# Editing a nanobody against a DUF1699 family protein

The surface in question belongs to a DUF1699 family protein from Methanosarcinaceae, and it is made of two helical stretches and the loops around them. It mixes hydrophobic side chains with charged and polar ones. The binder is a nanobody of 112 residues. Every structure and outcome here is a computer prediction, and nothing has been measured at the bench.

Target sequence: MKIRVVSSRDEIPKIDPNENVIHFAFRPSNKDIFSLVKRCPNVEVIQIPSSYRSTLSKSIEMFLDMQNIKLIEGDVWGHR

Starting nanobody: EVQLVESGGGLVQAGGSLRLSCVASGITLSRNLLAWYRQPPGNERDWVATITILGTDYADSVKGRFTVSRDNAKNTLYLQMNSLEPEDTATYYCWDNKNKIWGQGTLVTVSS

Backbone model:
Amino acid sequence: MKIRVVSSRDEIPKIDPNENVIHFAFRPSNKDIFSLVKRCPNVEVIQIPSSYRSTLSKSIEMFLDMQNIKLIEGDVWGHR
Amino acid sequence: EVQLVESGGGLVQAGGSLRLSCVASGITLSRNLLAWYRQPPGNERDWVATITILGTDYADSVKGRFTVSRDNAKNTLYLQMNSLEPEDTATYYCWDNKNKIWGQGTLVTVSS
């Protein structure tokens, strides 16, 4: 599984729009999640560290679920 | 049974306009994350525009010239293309991310 690691919100406008699996390596706001989804309309999976999960609003979780975009928890340490 | 069908492509002179349509059958487009892509001859498919219930976004090369919209009553996604340039020549595809389906494509040719 190829994962695109996003290290800051400034990277979002520069991401290849064809990416399918995104990992946030910073604490994303609701706006950051929305910007990512608009930029990458083929996204299937969004992964965030578990420590960031509680900061996402229910409305963003519902939006992702409605689009069949999986929101999962995980870390990419060891990923190069 | 389930499909997206693009139409409205054709030959147009530079500076002209076209409106593309993508009509869905077997599914409902309302509230879906929808996008337009294009594939120039001999090249890879490139992202053009996205529409969601939370807003729109565009590739830098088309900002200010193209507008994506949808009409839920007609179950149709649109792309209004203005100030067309030869570099806009491509087959245009619609994409529904919720249902993971592509349309068949409509060819746009922009002559100088």

Residues are numbered sequentially along each chain, not by an antibody scheme. Each candidate makes one edit to the working design, the best nanobody so far. At first that is the starting sequence, which the prediction cannot place on the target with confidence.

1. The K98R variant's predicted affinity probably stays level with the working design. In the binder's CDR3, Arg98 donates a hydrogen bond to the backbone of target Met66, whereas Lys98 has no reliable pose to compare. Arginine keeps the positive charge and offers more hydrogen-bond donors, but that brings no clear advantage, so the lysine stays.

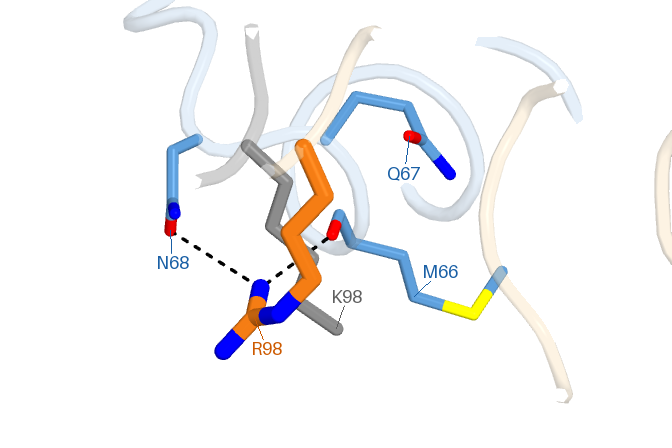
K98R beside target Met66, Gln67 and Asn68, with the old side chain in gray, the new one in orange and the target's residues in blue. Throughout, dashed lines are the polar contacts of just the one model drawn; the text follows the consensus of the predictions, so the two can differ.

2. If you make N32V in this binder, predicted binding to the target goes down. The edit swaps a polar amide in CDR1 for a branched hydrophobic group. Neither version docks convincingly, so contacts cannot explain the drop. Asn32 is kept.

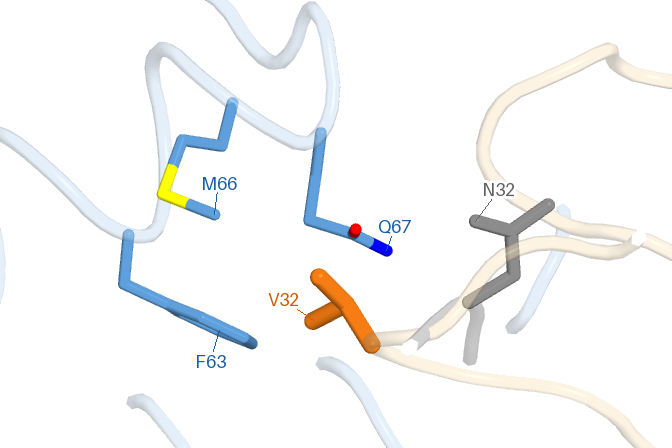
N32V near target Phe63, Met66 and Gln67, with the old binder laid onto the new pose.

3. Under R31P, the modelled interface becomes weaker. Proline removes a positive charge from CDR1, restricts the backbone and takes away its NH group. Any of these could matter, but with the placement uncertain both before and after, the cause stays open. Arg31 remains.

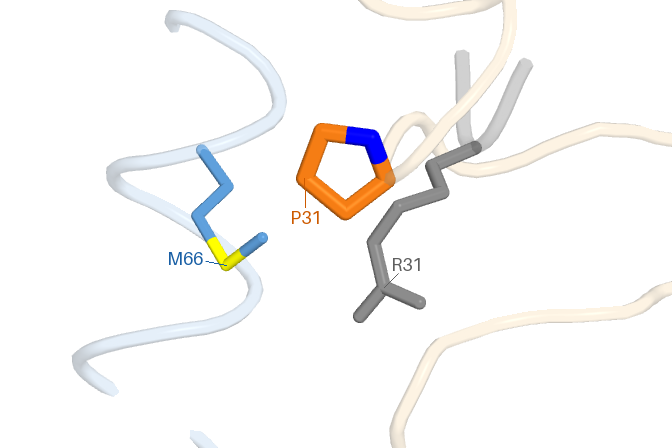
R31P near target Met66.

4. The D57A variant's computed affinity probably rises above that of the working design. The nanobody now takes up a credible pose, with Ala57 in CDR2 resting against target Lys38. A methyl group can suit the hydrocarbon stem of a lysine, though the gain may come from removing aspartate, which is costly to shield from water. Since an acid might be expected to favor lysine, the contact alone is not a full explanation. D57A enters the working design.

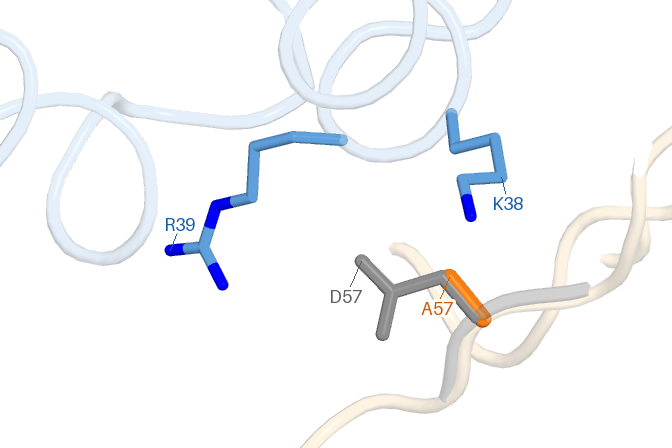
D57A with target Lys38 and Arg39.

5. Make L33A, and predicted binding falls sharply. Leu33 in CDR1 lies against target Val37, Pro41 and Gln67, and its backbone forms a hydrogen bond with Gln67. With alanine there, the pose is no longer dependable. A methyl group is probably too small to cover this largely hydrophobic patch, and the leucine stays.

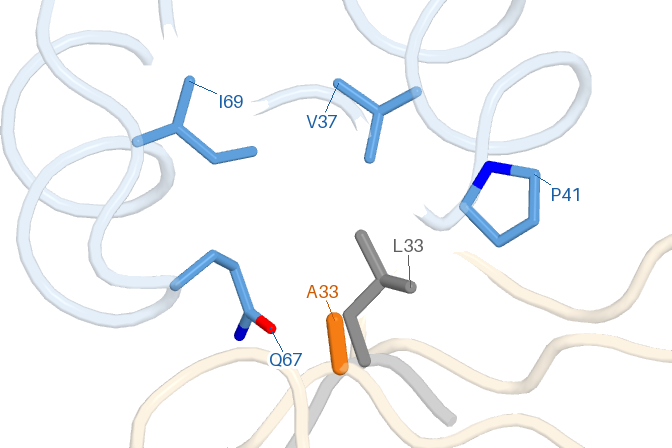
L33A among target Val37, Pro41, Gln67 and Ile69.

6. Under N32T, the interface is expected to become much weaker. The binder's Asn32 only grazes target Gln67, yet threonine leaves the complex without a trustworthy pose. So slight a contact does not account for the loss. Threonine and valine both branch at the beta carbon, and both fare poorly here, which suggests that asparagine helps shape CDR1. The edit is dropped.

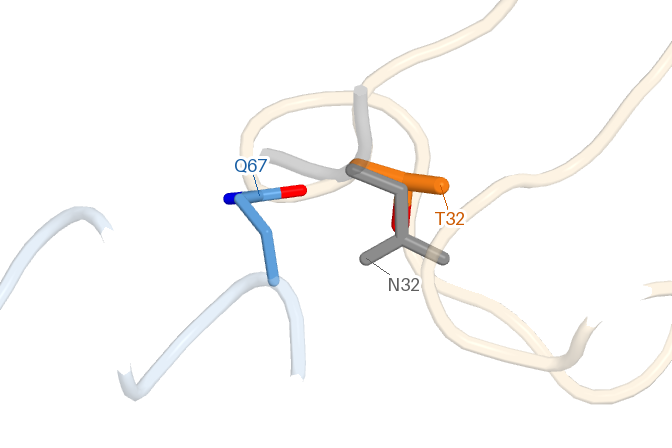
N32T beside target Gln67.

7. The L54F variant's predicted affinity probably climbs past that of the working design. At this CDR2 position, both leucine and phenylalanine meet target Phe34 and Phe63. The partners are unchanged, so the likely benefit is that a larger hydrophobic side chain covers the two rings more fully. Phe54 is carried forward alongside Ala57.

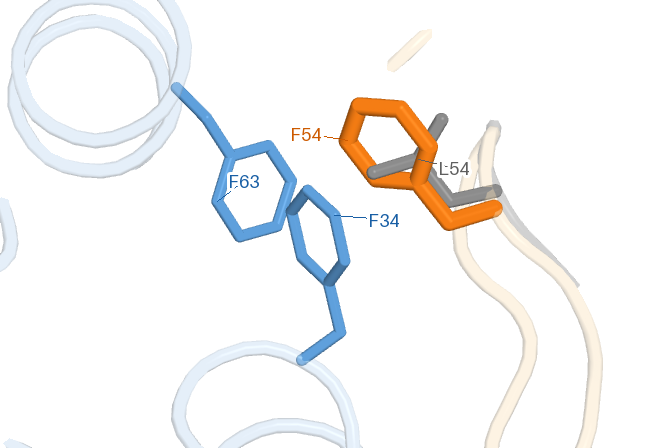
L54F with target Phe34 and Phe63.

8. If you make L33M, modelled binding goes down. The binder's Met33 keeps leucine's contacts with target Val37, Pro41 and Gln67, including the backbone hydrogen bond, so the contacts do not show what is lost. One possibility is that a flexible, unbranched chain fills the space less snugly. Leu33 is retained.

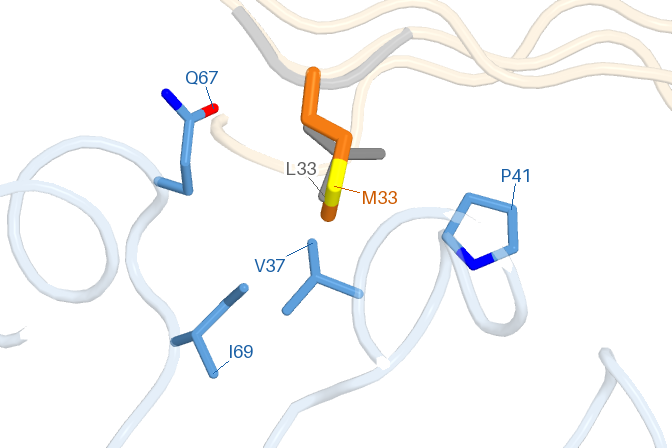
L33M among target Val37, Pro41, Gln67 and Ile69.

9. Under L33A, now tried with Phe54 in place, the predicted interface becomes far weaker. This time the nanobody holds a pose, and Ala33 still makes the backbone hydrogen bond to target Gln67. What disappears is the packing against Val37, Pro41 and Gln67. That points to the side chain as the important part of this residue, and the working design keeps its leucine.

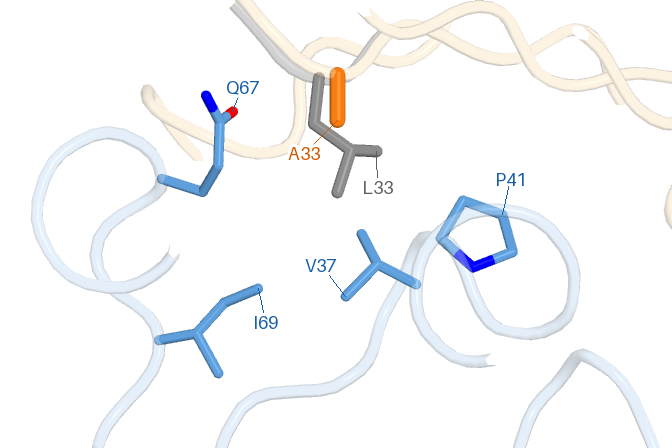
L33A in the Phe54 background, with target Val37, Pro41, Gln67 and Ile69.

10. The L33Y variant's computed affinity probably sinks well below that of the working design. Where the binder's leucine nestles against target Val37, Pro41 and Gln67, tyrosine yields no convincing complex. Its rigid ring and polar hydroxyl may be more than the site can hold. Alanine looks too small and tyrosine too large, so Leu33 stays.

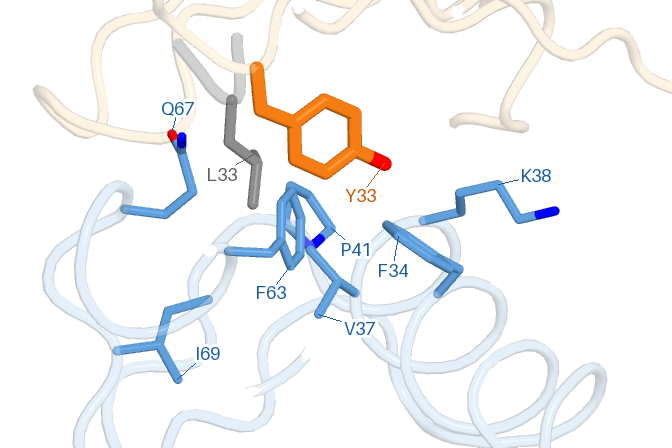
L33Y surrounded by target Phe34, Val37, Lys38, Pro41, Phe63, Gln67 and Ile69.

11. With F54M in this binder, predicted binding stays put. Met54 still lies against target Phe34 but loses Phe63, and elsewhere the binder's framework Tyr37 gives up a hydrogen bond to target Asn42. Those losses do not show up in the outcome. An aromatic ring is apparently not essential, perhaps because methionine's long chain also fits well against Phe34. With nothing gained, Phe54 remains.

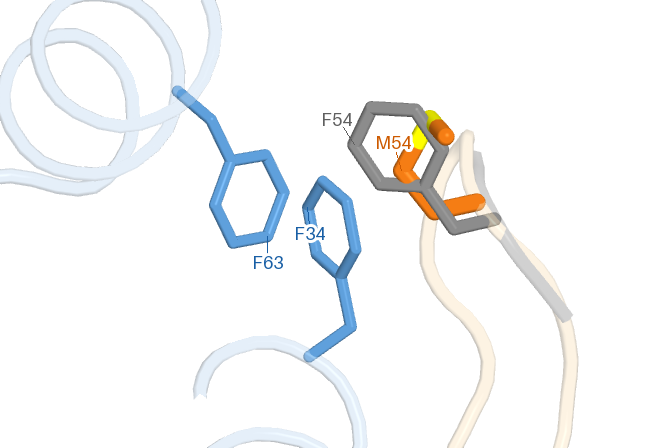
F54M with target Phe34 and Phe63.

12. Under T56E, the modelled interface becomes neither stronger nor weaker. Threonine and glutamate at this CDR2 position both just brush target Lys38, and no salt bridge appears despite the opposite charges. The hydrogen bond from binder Tyr37 to target Asn42 is lost here too. Position 56 seems to be peripheral, and it keeps its threonine.

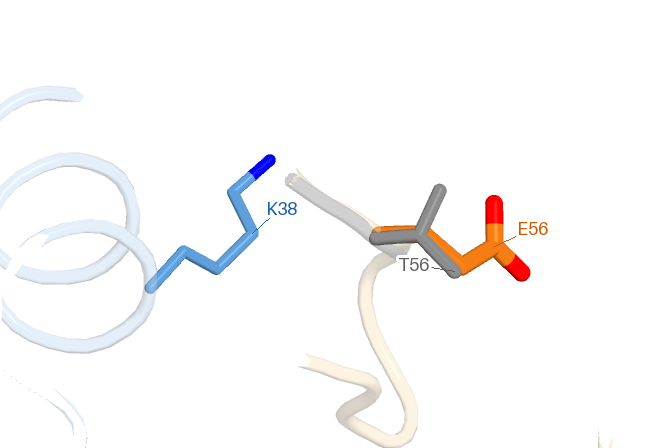
T56E near target Lys38.

13. The A57G variant's predicted affinity probably matches that of the working design. Without the methyl group, the binder's packing against target Lys38 dwindles to a light touch, at no evident cost. This suggests that the earlier gain at position 57 owes more to losing aspartate than to alanine's own contact. Ala57 is kept.

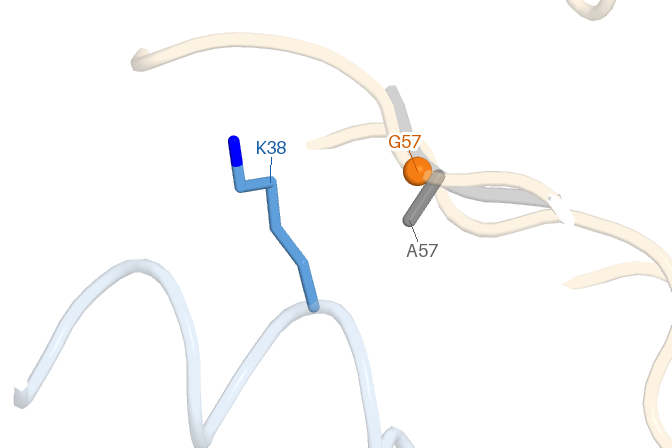
A57G beside target Lys38.

14. If you make A35Q, computed binding drops steeply. Ala35, at the end of the binder's CDR1, sits against target Pro41, and with glutamine the docking becomes unreliable. A spot where a lone methyl already reaches the target probably has little room for a longer, polar side chain. The alanine stays.

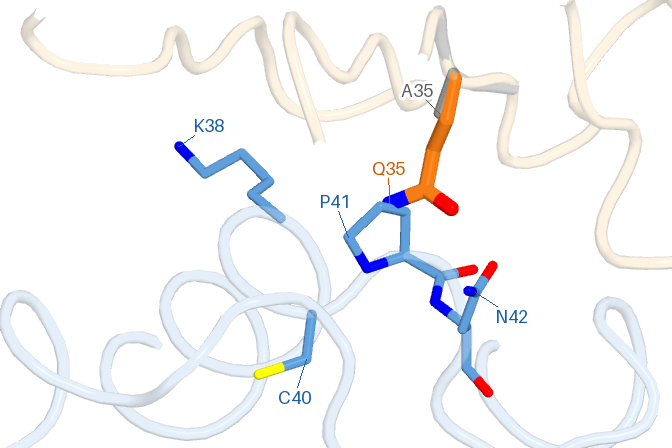
A35Q laid onto the earlier design's pose, with target Lys38, Cys40, Pro41 and Asn42.

15. Under L33I, the interface is predicted to become stronger. The binder's Ile33 preserves the packing against target Val37, Pro41 and Gln67 and the backbone hydrogen bond, and it also reaches Phe63. Over in CDR3, Lys98 gains a hydrogen bond to the backbone of target Met66. Isoleucine is the same size as leucine but branches closer to the backbone, so the improvement is probably a matter of shape. It joins Phe54 and Ala57 in the working design.

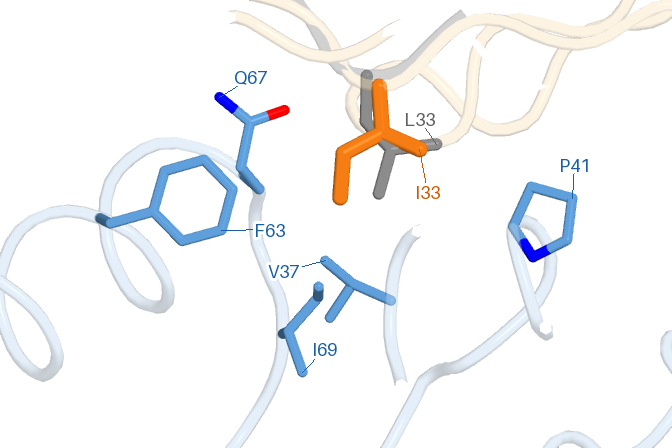
L33I among target Val37, Pro41, Phe63, Gln67 and Ile69.

16. The T50H variant's modelled affinity probably falls far below that of the working design. Thr50 in CDR2 forms a hydrogen bond with the backbone of target Lys38 and fits against Lys38 and Pro41. With histidine, no reliable pose is found. The ring can form hydrogen bonds too, but it is likely too bulky to do so this close to the target's main chain. Thr50 is retained.

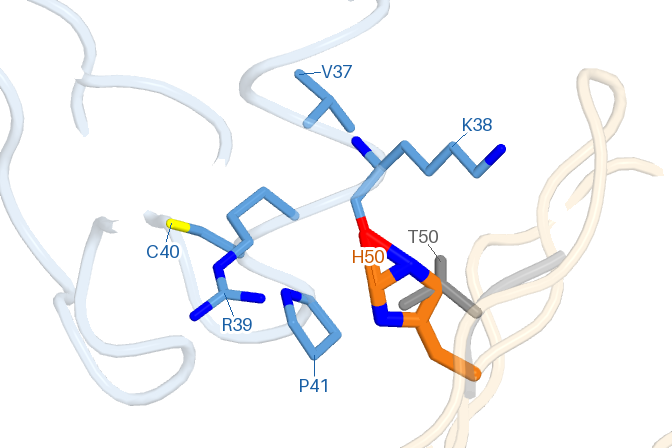
T50H with target Val37, Lys38, Arg39, Cys40 and Pro41.

17. If you make K100R, predicted binding goes up. Lys100 in CDR3 only skims target Val43, Glu44, Gln67 and Asn68. Arg100 forms hydrogen bonds with the backbone of Asn42 and Val43, lies along Glu44 and makes a salt bridge with it. The charge is the same, so the advantage probably comes from the broad guanidinium group, which can engage several acceptors at once. The edit is kept.

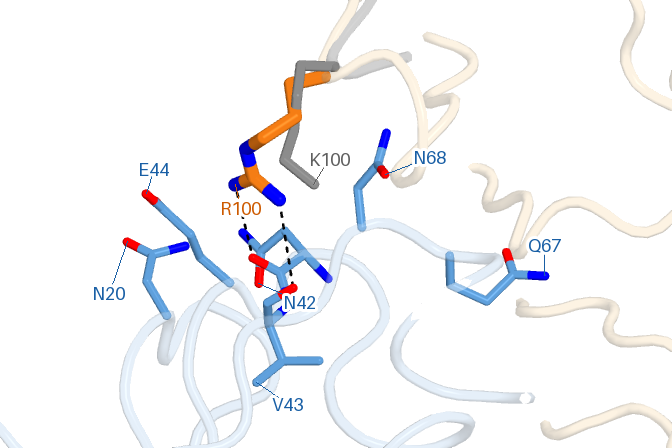
K100R with target Asn20, Asn42, Val43, Glu44, Gln67 and Asn68.

The best design overall carries L33I, L54F, D57A and K100R. It is predicted to bind far better than the starting nanobody, and its interface is modelled with confidence.

Final nanobody: EVQLVESGGGLVQAGGSLRLSCVASGITLSRNILAWYRQPPGNERDWVATITIFGTAYADSVKGRFTVSRDNAKNTLYLQMNSLEPEDTATYYCWDNKNRIWGQGTLVTVSS

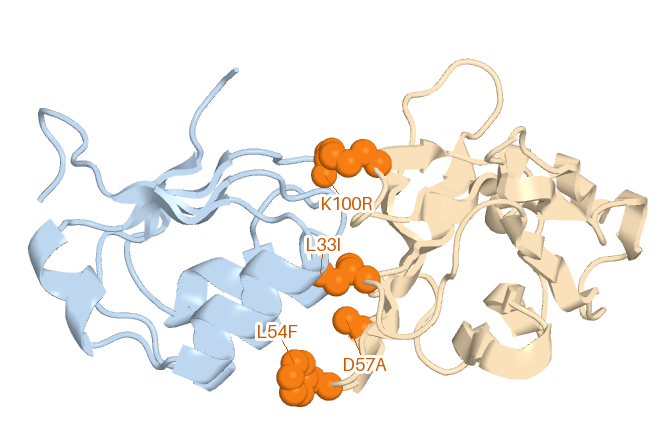
The whole final complex, with the target in pale blue, the binder in pale orange and the side chains that differ from the start as orange spheres.

The predictions favor a binder that fits closely around target Pro41 and covers the hydrophobic surface beside it. Binder position 33 is especially demanding and does best with a branched, medium-sized hydrophobe, isoleucine ahead of leucine. Position 54 favors a sizeable hydrophobic side chain near target Phe34 and Phe63, either phenylalanine or methionine. Close to Pro41, the small Ala35 and Thr50 are preferred, with the threonine also bonding to the target's backbone.

Around this core, CDR3 supplies polar contacts. Arg100 pairs with target Glu44 and the adjacent backbone, while Trp95, Asn97 and Lys98 bond to the main chain at Pro41, Val43 and Met66, respectively. The binder's framework Tyr37, Arg45 and Trp47 reach the target loop holding Pro17 and Asn18, although their importance, like that of Trp95 and Asn97, is untested by any edit.

The models favor keeping Arg31 and Asn32 in CDR1, and a small, neutral residue at position 57. They argue against proline at 31, valine or threonine at 32, alanine, methionine or tyrosine at 33, added bulk at 35 or 50, and aspartate at 57.